# Designing an antibody Fv against Xanthomonas FlgN

The target is the flagellar protein FlgN from Xanthomonas, or possibly one domain of it: MDETQALRAELKDLREMVDILMGRLNGLHQVVQQFALDRENPTEVLMRHLDDAAERSAADMLQSPLSDATRDEHLRVCREIVGFLNNARLQLQKDSGLQPPLERGLPGMK

The starting antibody Fv: VH: QVQLVQSGAEVKKPGASVKVSCKASGYLFLLLDTHWVRQAPGQGLEWIGKIDPFNGFTHFNQKFEDRATLTVDRSTSTVYMELSSLRSEDTAVYYCAKEKHISLAYWGQGTTVTVSS VL: DIQMTQSPSSLSASVGDRVTITCRTSGNVRGSLAWYQQKPGKAPKLLIYNAKKLADAVPSRFSGSGSGTDYTLTISSLQPEDFATYYCQHLYRASLTFGGGTKVEIK

Here is the predicted structure of the unmutated complex.
Amino acid sequence: MDETQALRAELKDLREMVDILMGRLNGLHQVVQQFALDRENPTEVLMRHLDDAAERSAADMLQSPLSDATRDEHLRVCREIVGFLNNARLQLQKDSGLQPPLERGLPGMK
Amino acid sequence: QVQLVQSGAEVKKPGASVKVSCKASGYLFLLLDTHWVRQAPGQGLEWIGKIDPFNGFTHFNQKFEDRATLTVDRSTSTVYMELSSLRSEDTAVYYCAKEKHISLAYWGQGTTVTVSS
Amino acid sequence: DIQMTQSPSSLSASVGDRVTITCRTSGNVRGSLAWYQQKPGKAPKLLIYNAKKLADAVPSRFSGSGSGTDYTLTISSLQPEDFATYYCQHLYRASLTFGGGTKVEIK
């Protein structure tokens, strides 16, 4: 591989990294915005609003020049935080005795 | 380009623990979550859990939550999966994989773990 | 958790046949579904992500389709190297689930 081909491969890798970081940053920004908007609301409302907002943003990004990597990472971040909120909510309900557990806490939390 | 290289085969007795390593090469080690998947002989794929290699945060399949531990050594670009209280049913090939596109895009070669008396 | 049901569990086909494998989910996965190929003694290989997107270096004879709870992997003209087991996969809220697999045998 000559030097020009090696540089092009490195630039392609860097572009992919930027795309993933962009999606992660935008996803985290959307999460923080939703926390701020719903700060006085029950966790269930925050979860629903974030799920809906993330789905809408993902659909909007399909009509943009953004890469699959950016869109997919944005969606992944939002859905992961919804997952954390749900598991924390279910664990709290289990600890209080108010509802039977629907699912044990966060996957991987010990 | 990402390559995942796993540690070698292990033979263990019931009740022991096993620790499998997954060393990543390439630019995506810190950006992409590392998943662990196993496959018992003649069986399908079973997800164990994942770790964010940047901050060490983990998620587990409930089945393994009490016995599996995932850790990261950033200085060597290596993720470790430890499974304790081994039983014969834990005999399997264990794979690490990197998540991209909400999918497992890059896979290690697999590590055979055999649990027998 | 989303449960994943693959069908058929196995099939036999000739080189050149069109092969179709289905994956049904217990809830709407909104197109977040992947397909993998696994040859004996090898790690799985990503074929399709986001239900329809072909992964890098995957031959164009592979395609994915579906939405909601019903998804399909199609091999338009089966080749000898396509003898393998195929898995669907869903990842939601950090929890990952595989289908049971479909073994494709060449007659």

The site is mostly helical. It includes a stretch from Asp13 to Arg24, the acidic Asp51 and Glu55, a highly charged run from Asp68 to Asn87, and a loop from Leu106 to Met109. Antibody residues are marked VH or VL, and unmarked residues belong to the target. Numbering is sequential along each chain and follows no antibody scheme.

Every structure and binding effect here is computed, and none is measured. Each design adds edits to the incumbent, the best design so far, and is compared with it.

## Design 1

What is the predicted binding outcome of VH p.Thr58Tyr with VH p.His101Trp?

Result: greatly impaired binding is predicted, and the starting design stays. In that design, VH Thr58 grazes the Pro107–Met109 loop, while VH His101 rests against Asp68 and Ala69 and hydrogen-bonds to Asp72. The edited antibody cannot be placed reliably, so its contacts are unknown. Either larger ring might crowd the interface.

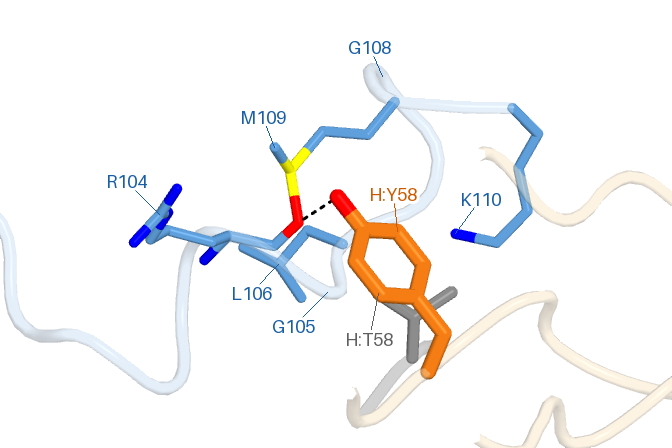
VH p.Thr58Tyr near Leu106, Gly108 and Met109, with the old side chain gray, the new one orange and target residues blue. The close-ups each come from a single predicted structure, whose polar contacts are dashed; the description keeps to bonds found in a majority of the models.

## Design 2

Good or bad for predicted binding: VL p.Arg30Lys with VL p.Ser95Thr?

Result: neither, so the incumbent stays. VL Arg30 only brushes Glu55 and Arg79, whereas lysine forms a salt bridge with Glu55. VL position 95 has no lasting contact either way. Both edits preserve side-chain character, and the new bridge brings no evident gain.

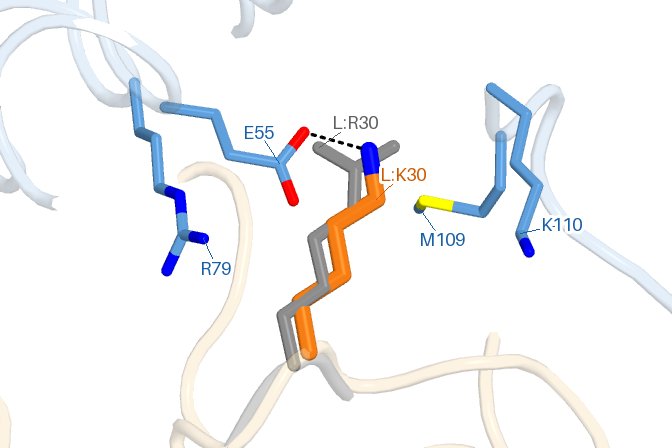
VL p.Arg30Lys with Glu55 and Arg79.

## Design 3

How does VH p.Ala105Pro with VL p.Arg93Tyr compare with the incumbent in predicted affinity?

Result: it outperforms the incumbent and replaces it. VL Arg93 forms a salt bridge with Asp51 and touches Val82 and Gly83. Tyrosine hydrogen-bonds to Asp51 and lies against Arg79, Val82, Leu106, Pro107 and Met109. The antibody shifts, and VL Asp1 gains a backbone hydrogen bond with Gly108.

A ring with a polar tip plausibly suits this mixed surface. VH position 105 makes no steady contact, but proline could contribute by shaping its loop.

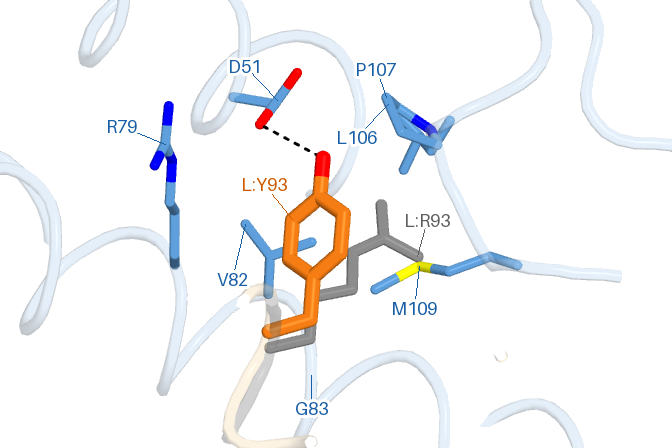
VL p.Arg93Tyr among Asp51, Arg79, Val82, Leu106, Pro107 and Met109.

## Design 4

True or false: VL p.Arg30Tyr with VL p.Gly31Tyr changes predicted binding very little.

Result: false; predicted binding deteriorates sharply, and the edits are dropped. In the incumbent, VL Arg30 now forms salt bridges with both Asp51 and Glu55. Tyrosine hydrogen-bonds to Glu55 but has no charge to offer this acidic pair. VL Tyr31 finds no steady partner, and replacing a flexible glycine may also strain the loop.

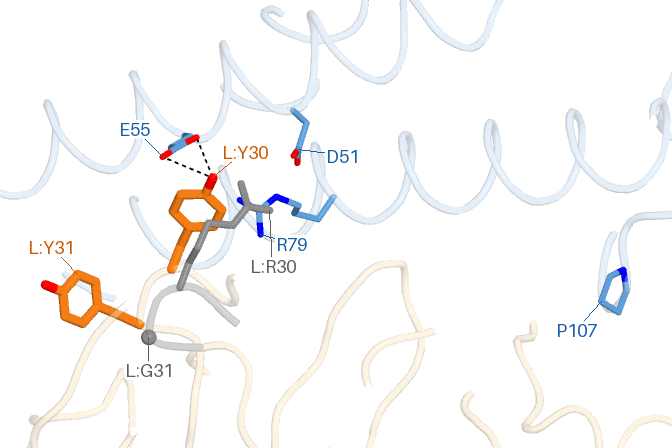
VL p.Arg30Tyr and VL p.Gly31Tyr near Asp51, Glu55 and Arg79.

## Design 5

VL p.Asn50Lys with VL p.Tyr93Gln: keep or toss, on predicted binding?

Result: toss; binding is expected to be far worse. VL position 50 trades a hydrogen bond to Asp72 for a salt bridge. VL Gln93, however, retains only Val82 from tyrosine's broad footprint. The antibody shifts, and the start of VL loses hold of Pro107 and Gly108. Losing the ring may outweigh the new charge pair.

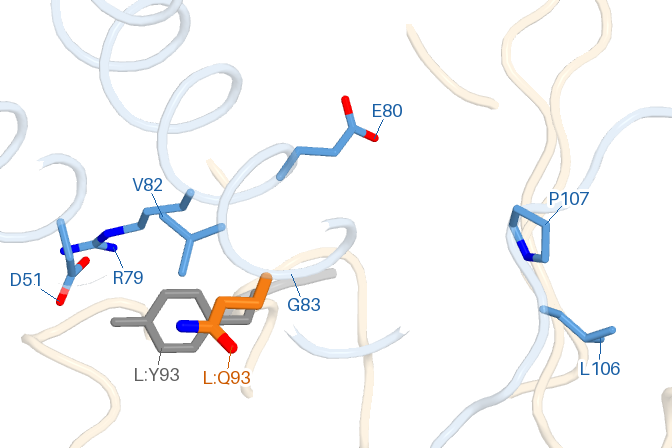
VL p.Tyr93Gln with Asp51, Arg79, Val82 and Pro107.

## Design 6

What is the predicted binding outcome of VH p.Ile102Leu with VL p.Tyr92Ala?

Result: improved binding is predicted, making this the incumbent. VH Ile102 touches Asp72 and Leu75, while leucine, which branches farther from the backbone, touches Leu75 and Arg76. VL Ala92 gives up tyrosine's packing against Arg79 and Pro107. Leucine may fit better, or the smaller alanine may relieve crowding, but the contacts do not clearly explain the gain.

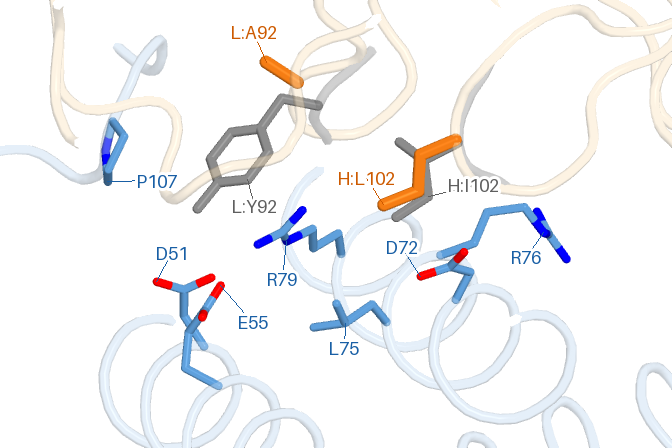
VH p.Ile102Leu and VL p.Tyr92Ala with Asp72, Leu75, Arg76, Arg79 and Pro107.

## Design 7

Good or bad for predicted binding: VH p.Phe57Asp with VL p.Tyr93Ile?

Result: very bad, and both edits are discarded. VH Phe57 lies against Phe84, a contact aspartate does not maintain. VL Ile93 touches only Glu80, losing tyrosine's hydrogen bond to Asp51 and its packing on Arg79, Val82 and Met109. The salt bridge from VH Asp33 to Arg76 also disappears. Removing two aromatic rings probably costs too much nonpolar contact.

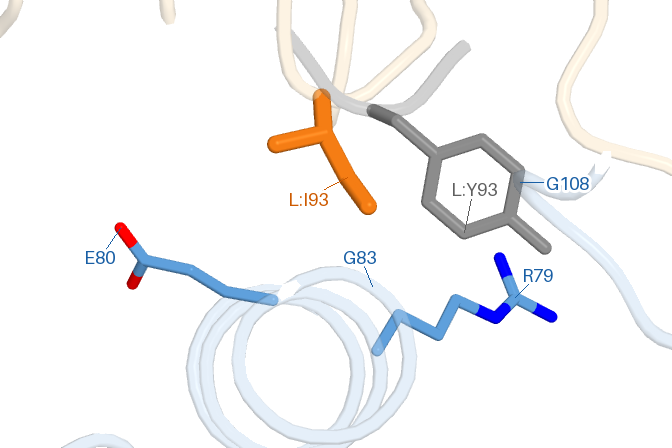
VL p.Tyr93Ile near Arg79, Glu80 and Gly83, with the old binder overlaid on the new pose.

## Design 8

How does VH p.Asp33Trp with VH p.Glu99Asp compare with the incumbent in predicted affinity?

Result: it falls short, and the incumbent stays. VH Asp33 forms a salt bridge with Arg76 but sits near the like-charged Glu80. Tryptophan engages neither steadily. VH Asp99 forms a bridge to Arg76, which glutamate only rests against, yet VH Phe57 loses Phe84. Tryptophan may fit this space poorly, though the two edits cannot be separated.

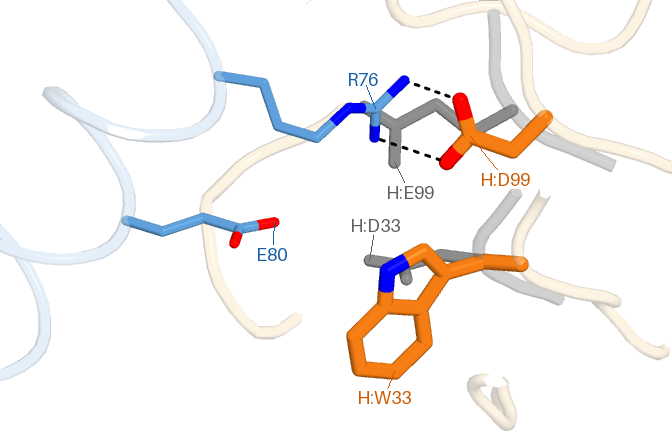
VH p.Asp33Trp and VH p.Glu99Asp with Arg76 and Glu80.

## Design 9

True or false: VH p.Leu31Phe with VL p.Asn50Glu changes predicted binding very little.

Result: false; predicted binding worsens greatly, so neither edit is kept. VH Phe31 preserves leucine's packing on Met17 and Leu21 and its backbone hydrogen bond to Arg24. VL Glu50 gains a salt bridge with Arg71, but replaces a hydrogen bond to Asp72 with a close approach of two negative charges. That repulsion is a plausible cost.

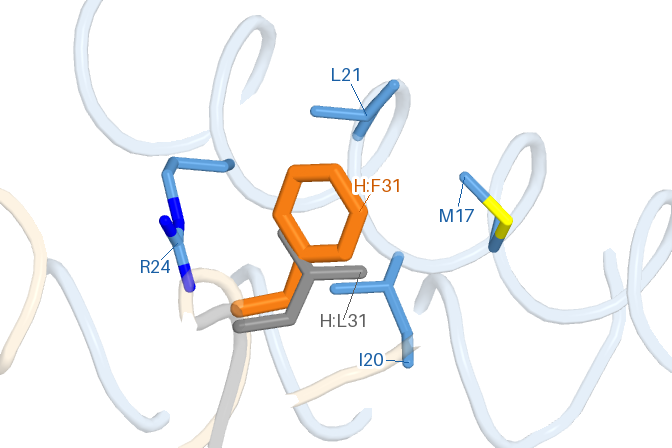
VH p.Leu31Phe beside Met17, Ile20, Leu21 and Arg24.

## Design 10

VH p.Tyr106Phe with VL p.Arg30Glu: keep or toss, on predicted binding?

Result: toss; the computed loss of binding is large. VH position 106 loses only a glancing contact with Glu16. VL Glu30 forfeits arginine's bridges to Asp51 and Glu55 and puts a negative charge beside Glu55. The antibody shifts and lets go of Gly108. Charge reversal seems the likelier cause.

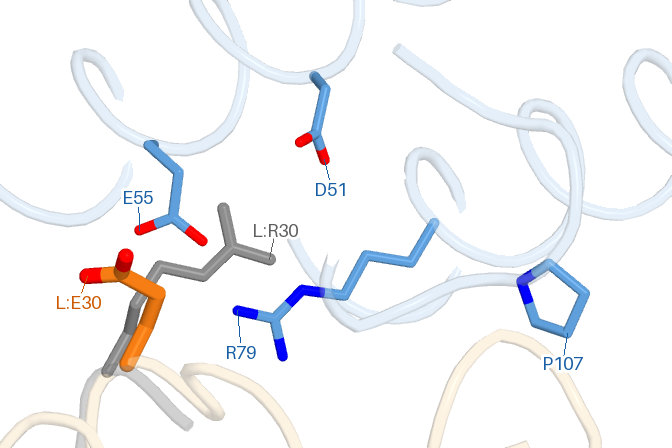
VL p.Arg30Glu with Asp51, Glu55 and Arg79.

## Design 11

What is the predicted binding outcome of VH p.Leu28Thr with VH p.Glu99Val?

Result: predicted binding is essentially unchanged, and the incumbent stays. VH Leu28 skims Glu16 and Ile20, while threonine makes no steady contact. VH Val99 only just reaches Arg76, which glutamate lies against. Neither original side chain appears essential in this setting.

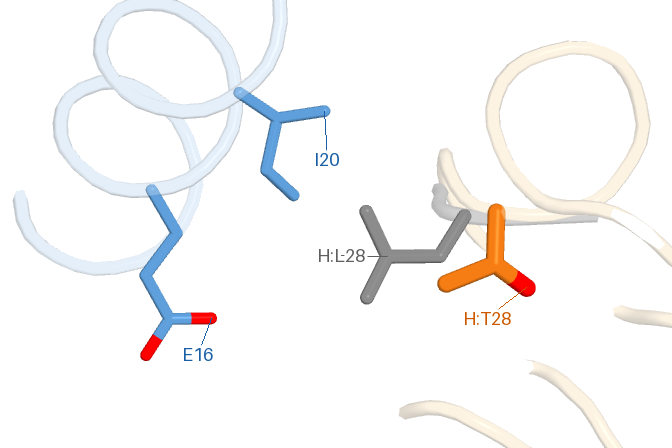
VH p.Leu28Thr near Glu16 and Ile20.

## Design 12

Good or bad for predicted binding: VH p.Leu31Phe with VL p.Arg30Lys?

Result: bad, so both edits are dropped. VH Phe31 again keeps leucine's contacts. VL Lys30 touches Glu55 but makes neither of arginine's salt bridges. Design 2 tolerates lysine, but there arginine is hardly engaged. With two bridges at stake, arginine's broader charged tip may matter more, although a cost from phenylalanine remains possible.

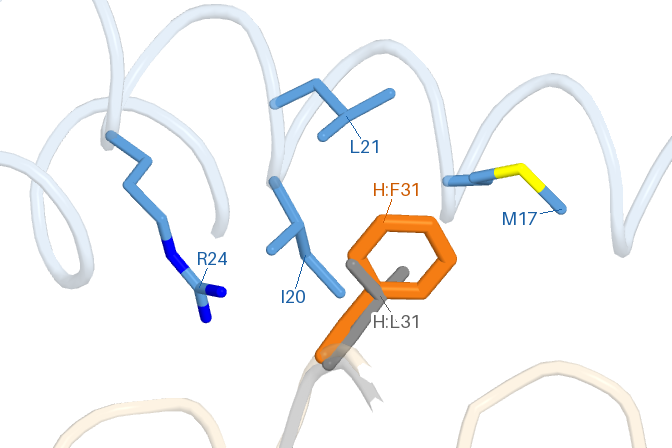
VH p.Leu31Phe with Met17, Leu21 and Arg24.

## Design 13

How does VH p.Tyr27His with VL p.Tyr49Trp compare with the incumbent in predicted affinity?

Result: it matches the incumbent closely and does not replace it. VH His27 keeps tyrosine's packing on Asp13 and Met17 and adds a hydrogen bond to Glu16. VL Trp49 loses tyrosine's hydrogen bond to Asp68 and only grazes Asp68 and Asp72. The gain and loss may cancel, or both may be minor.

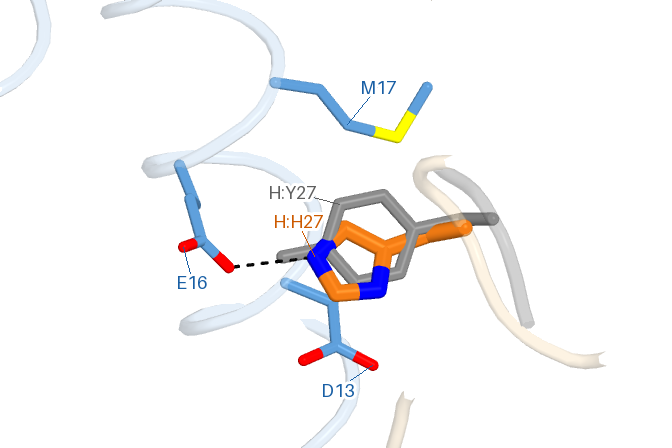
VH p.Tyr27His with Asp13, Glu16 and Met17.

## Design 14

True or false: VH p.Tyr27His with VH p.Asp33Tyr changes predicted binding very little.

Result: false; predicted binding improves, and this becomes the incumbent. VH His27 again adds a hydrogen bond to Glu16. VH Tyr33 gives up aspartate's salt bridge, but lies against both Arg76 and Glu80 and hydrogen-bonds to Glu80. Elsewhere, VH Leu31 gains Ile20 and VL Ala94 gains Phe84, while VL Tyr93 loses Asp51.

Tyrosine plausibly turns a repulsion into a useful contact, with a hydroxyl that the tryptophan of design 8 lacks. Neither edit is tested alone, so the credit stays shared.

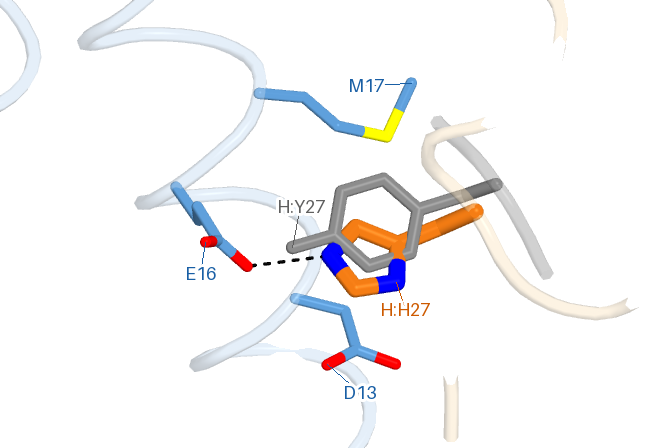
VH p.Tyr27His alongside Asp13, Glu16 and Met17.

## Design 15

VH p.Leu32Phe with VL p.Lys53His: keep or toss, on predicted binding?

Result: toss; predicted binding falls steeply. VH Phe32 touches Ile20 as leucine does, but nearby VH His27 loses Asp13 and its hydrogen bond to Glu16, suggesting that the bulk disturbs the loop. The shorter, mostly neutral VL His53 also gives up lysine's salt bridge to Asp68. Either change could be responsible.

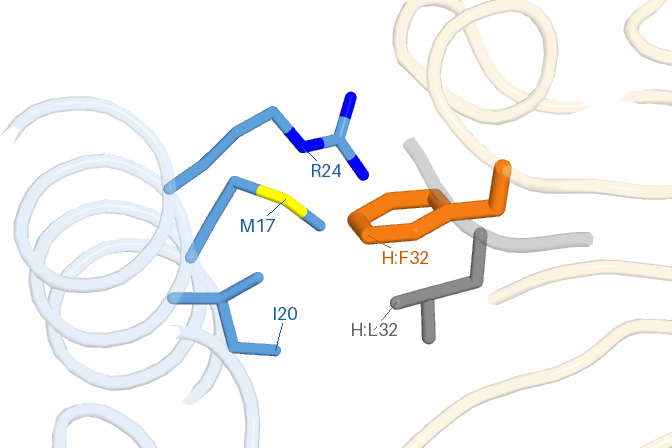
VH p.Leu32Phe near Met17, Ile20 and Arg24.

## Design 16

What is the predicted binding outcome of VH p.His27Tyr with VL p.Arg30His?

Result: severely impaired binding is predicted, and the incumbent stays. Restoring VH Tyr27 removes the hydrogen bond to Glu16. VL His30 touches Glu55 without either of arginine's salt bridges, and VH His59 and VL Ala94 both lose Phe84. The outcome again fits a preference for arginine at VL position 30, though the reversion may contribute.

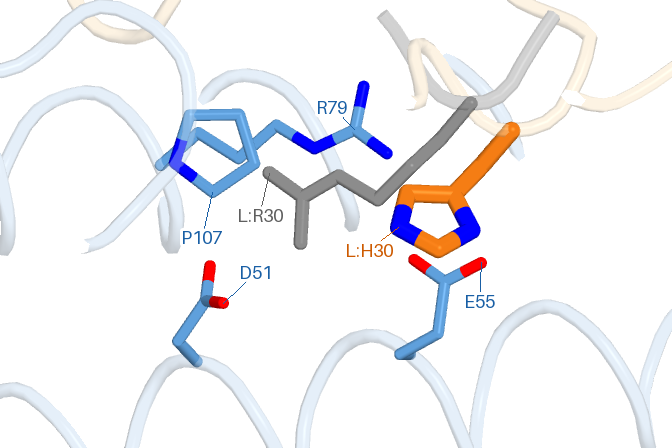
VL p.Arg30His with Asp51, Glu55, Arg79 and Pro107.

## Design 17

Good or bad for predicted binding: VH p.Leu32Trp with VL p.Tyr49Asn?

Result: very bad, and the edits are discarded. In the incumbent, VH Leu32 rests on Ile20 and VL Tyr49 hydrogen-bonds to Asp68. The edited antibody has no trustworthy modelled position, so no new contacts can be read. Tryptophan may be too bulky, and asparagine may be too short to replace tyrosine.

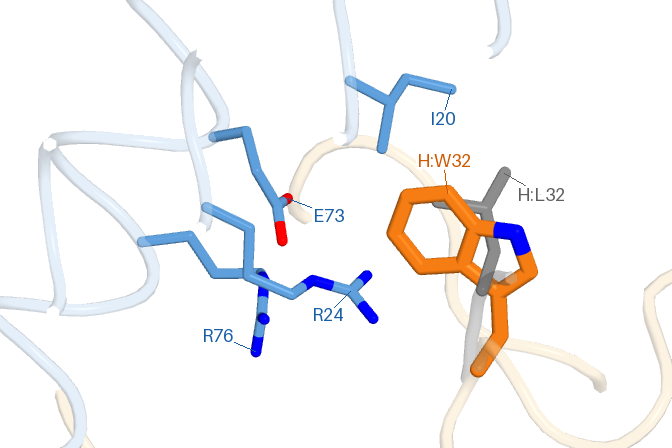
VH p.Leu32Trp near Ile20, Arg24, Glu73 and Arg76.

## The best design and what FlgN wants

Design 14 is the best overall, with a confidently modelled interface and far better predicted binding than the start. It carries VH p.Tyr27His, p.Asp33Tyr, p.Ile102Leu and p.Ala105Pro, together with VL p.Tyr92Ala and p.Arg93Tyr.

Its sequence: VH: QVQLVQSGAEVKKPGASVKVSCKASGHLFLLLYTHWVRQAPGQGLEWIGKIDPFNGFTHFNQKFEDRATLTVDRSTSTVYMELSSLRSEDTAVYYCAKEKHLSLPYWGQGTTVTVSS VL: DIQMTQSPSSLSASVGDRVTITCRTSGNVRGSLAWYQQKPGKAPKLLIYNAKKLADAVPSRFSGSGSGTDYTLTISSLQPEDFATYYCQHLAYASLTFGGGTKVEIK

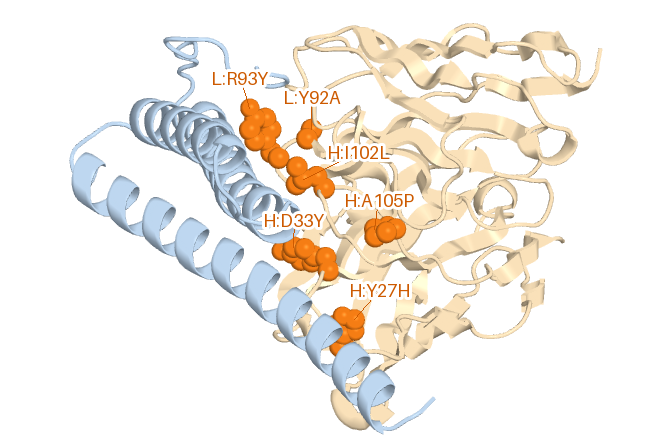
The final complex, with the target pale blue, the binder pale orange and side chains that differ from the start as orange spheres.

Because the edits come in pairs, preferences at single positions are inferences. The predictions favor aromatic rings of suitable size along the middle of the site: VL Tyr93 across Arg79, Val82, Gly83 and the Pro107–Met109 loop, VH Tyr33 against Arg76 and Glu80, and VH Phe57 on Phe84. Leucines suit the nonpolar patch of Met17, Ile20 and Leu21 at VH positions 31 and 32, and the flank of Arg76 at VH position 102.

For the acidic residues, the predictions favor positive charges and hydrogen-bond donors. VL Arg30 spans Asp51 and Glu55, VL Lys53 and VL Tyr49 meet Asp68, VL Asn50 and VH His101 meet Asp72, VH Lys50 pairs with Glu80, and VH Lys100 and VH His27 meet Glu16.

They disfavor acidic side chains beside Glu55 or Asp72, larger rings at VH positions 31 and 32, tryptophan at VH position 33, and replacing VL Tyr93 or an engaged VL Arg30. A new salt bridge is no guarantee of better predicted binding, especially when packing is lost elsewhere.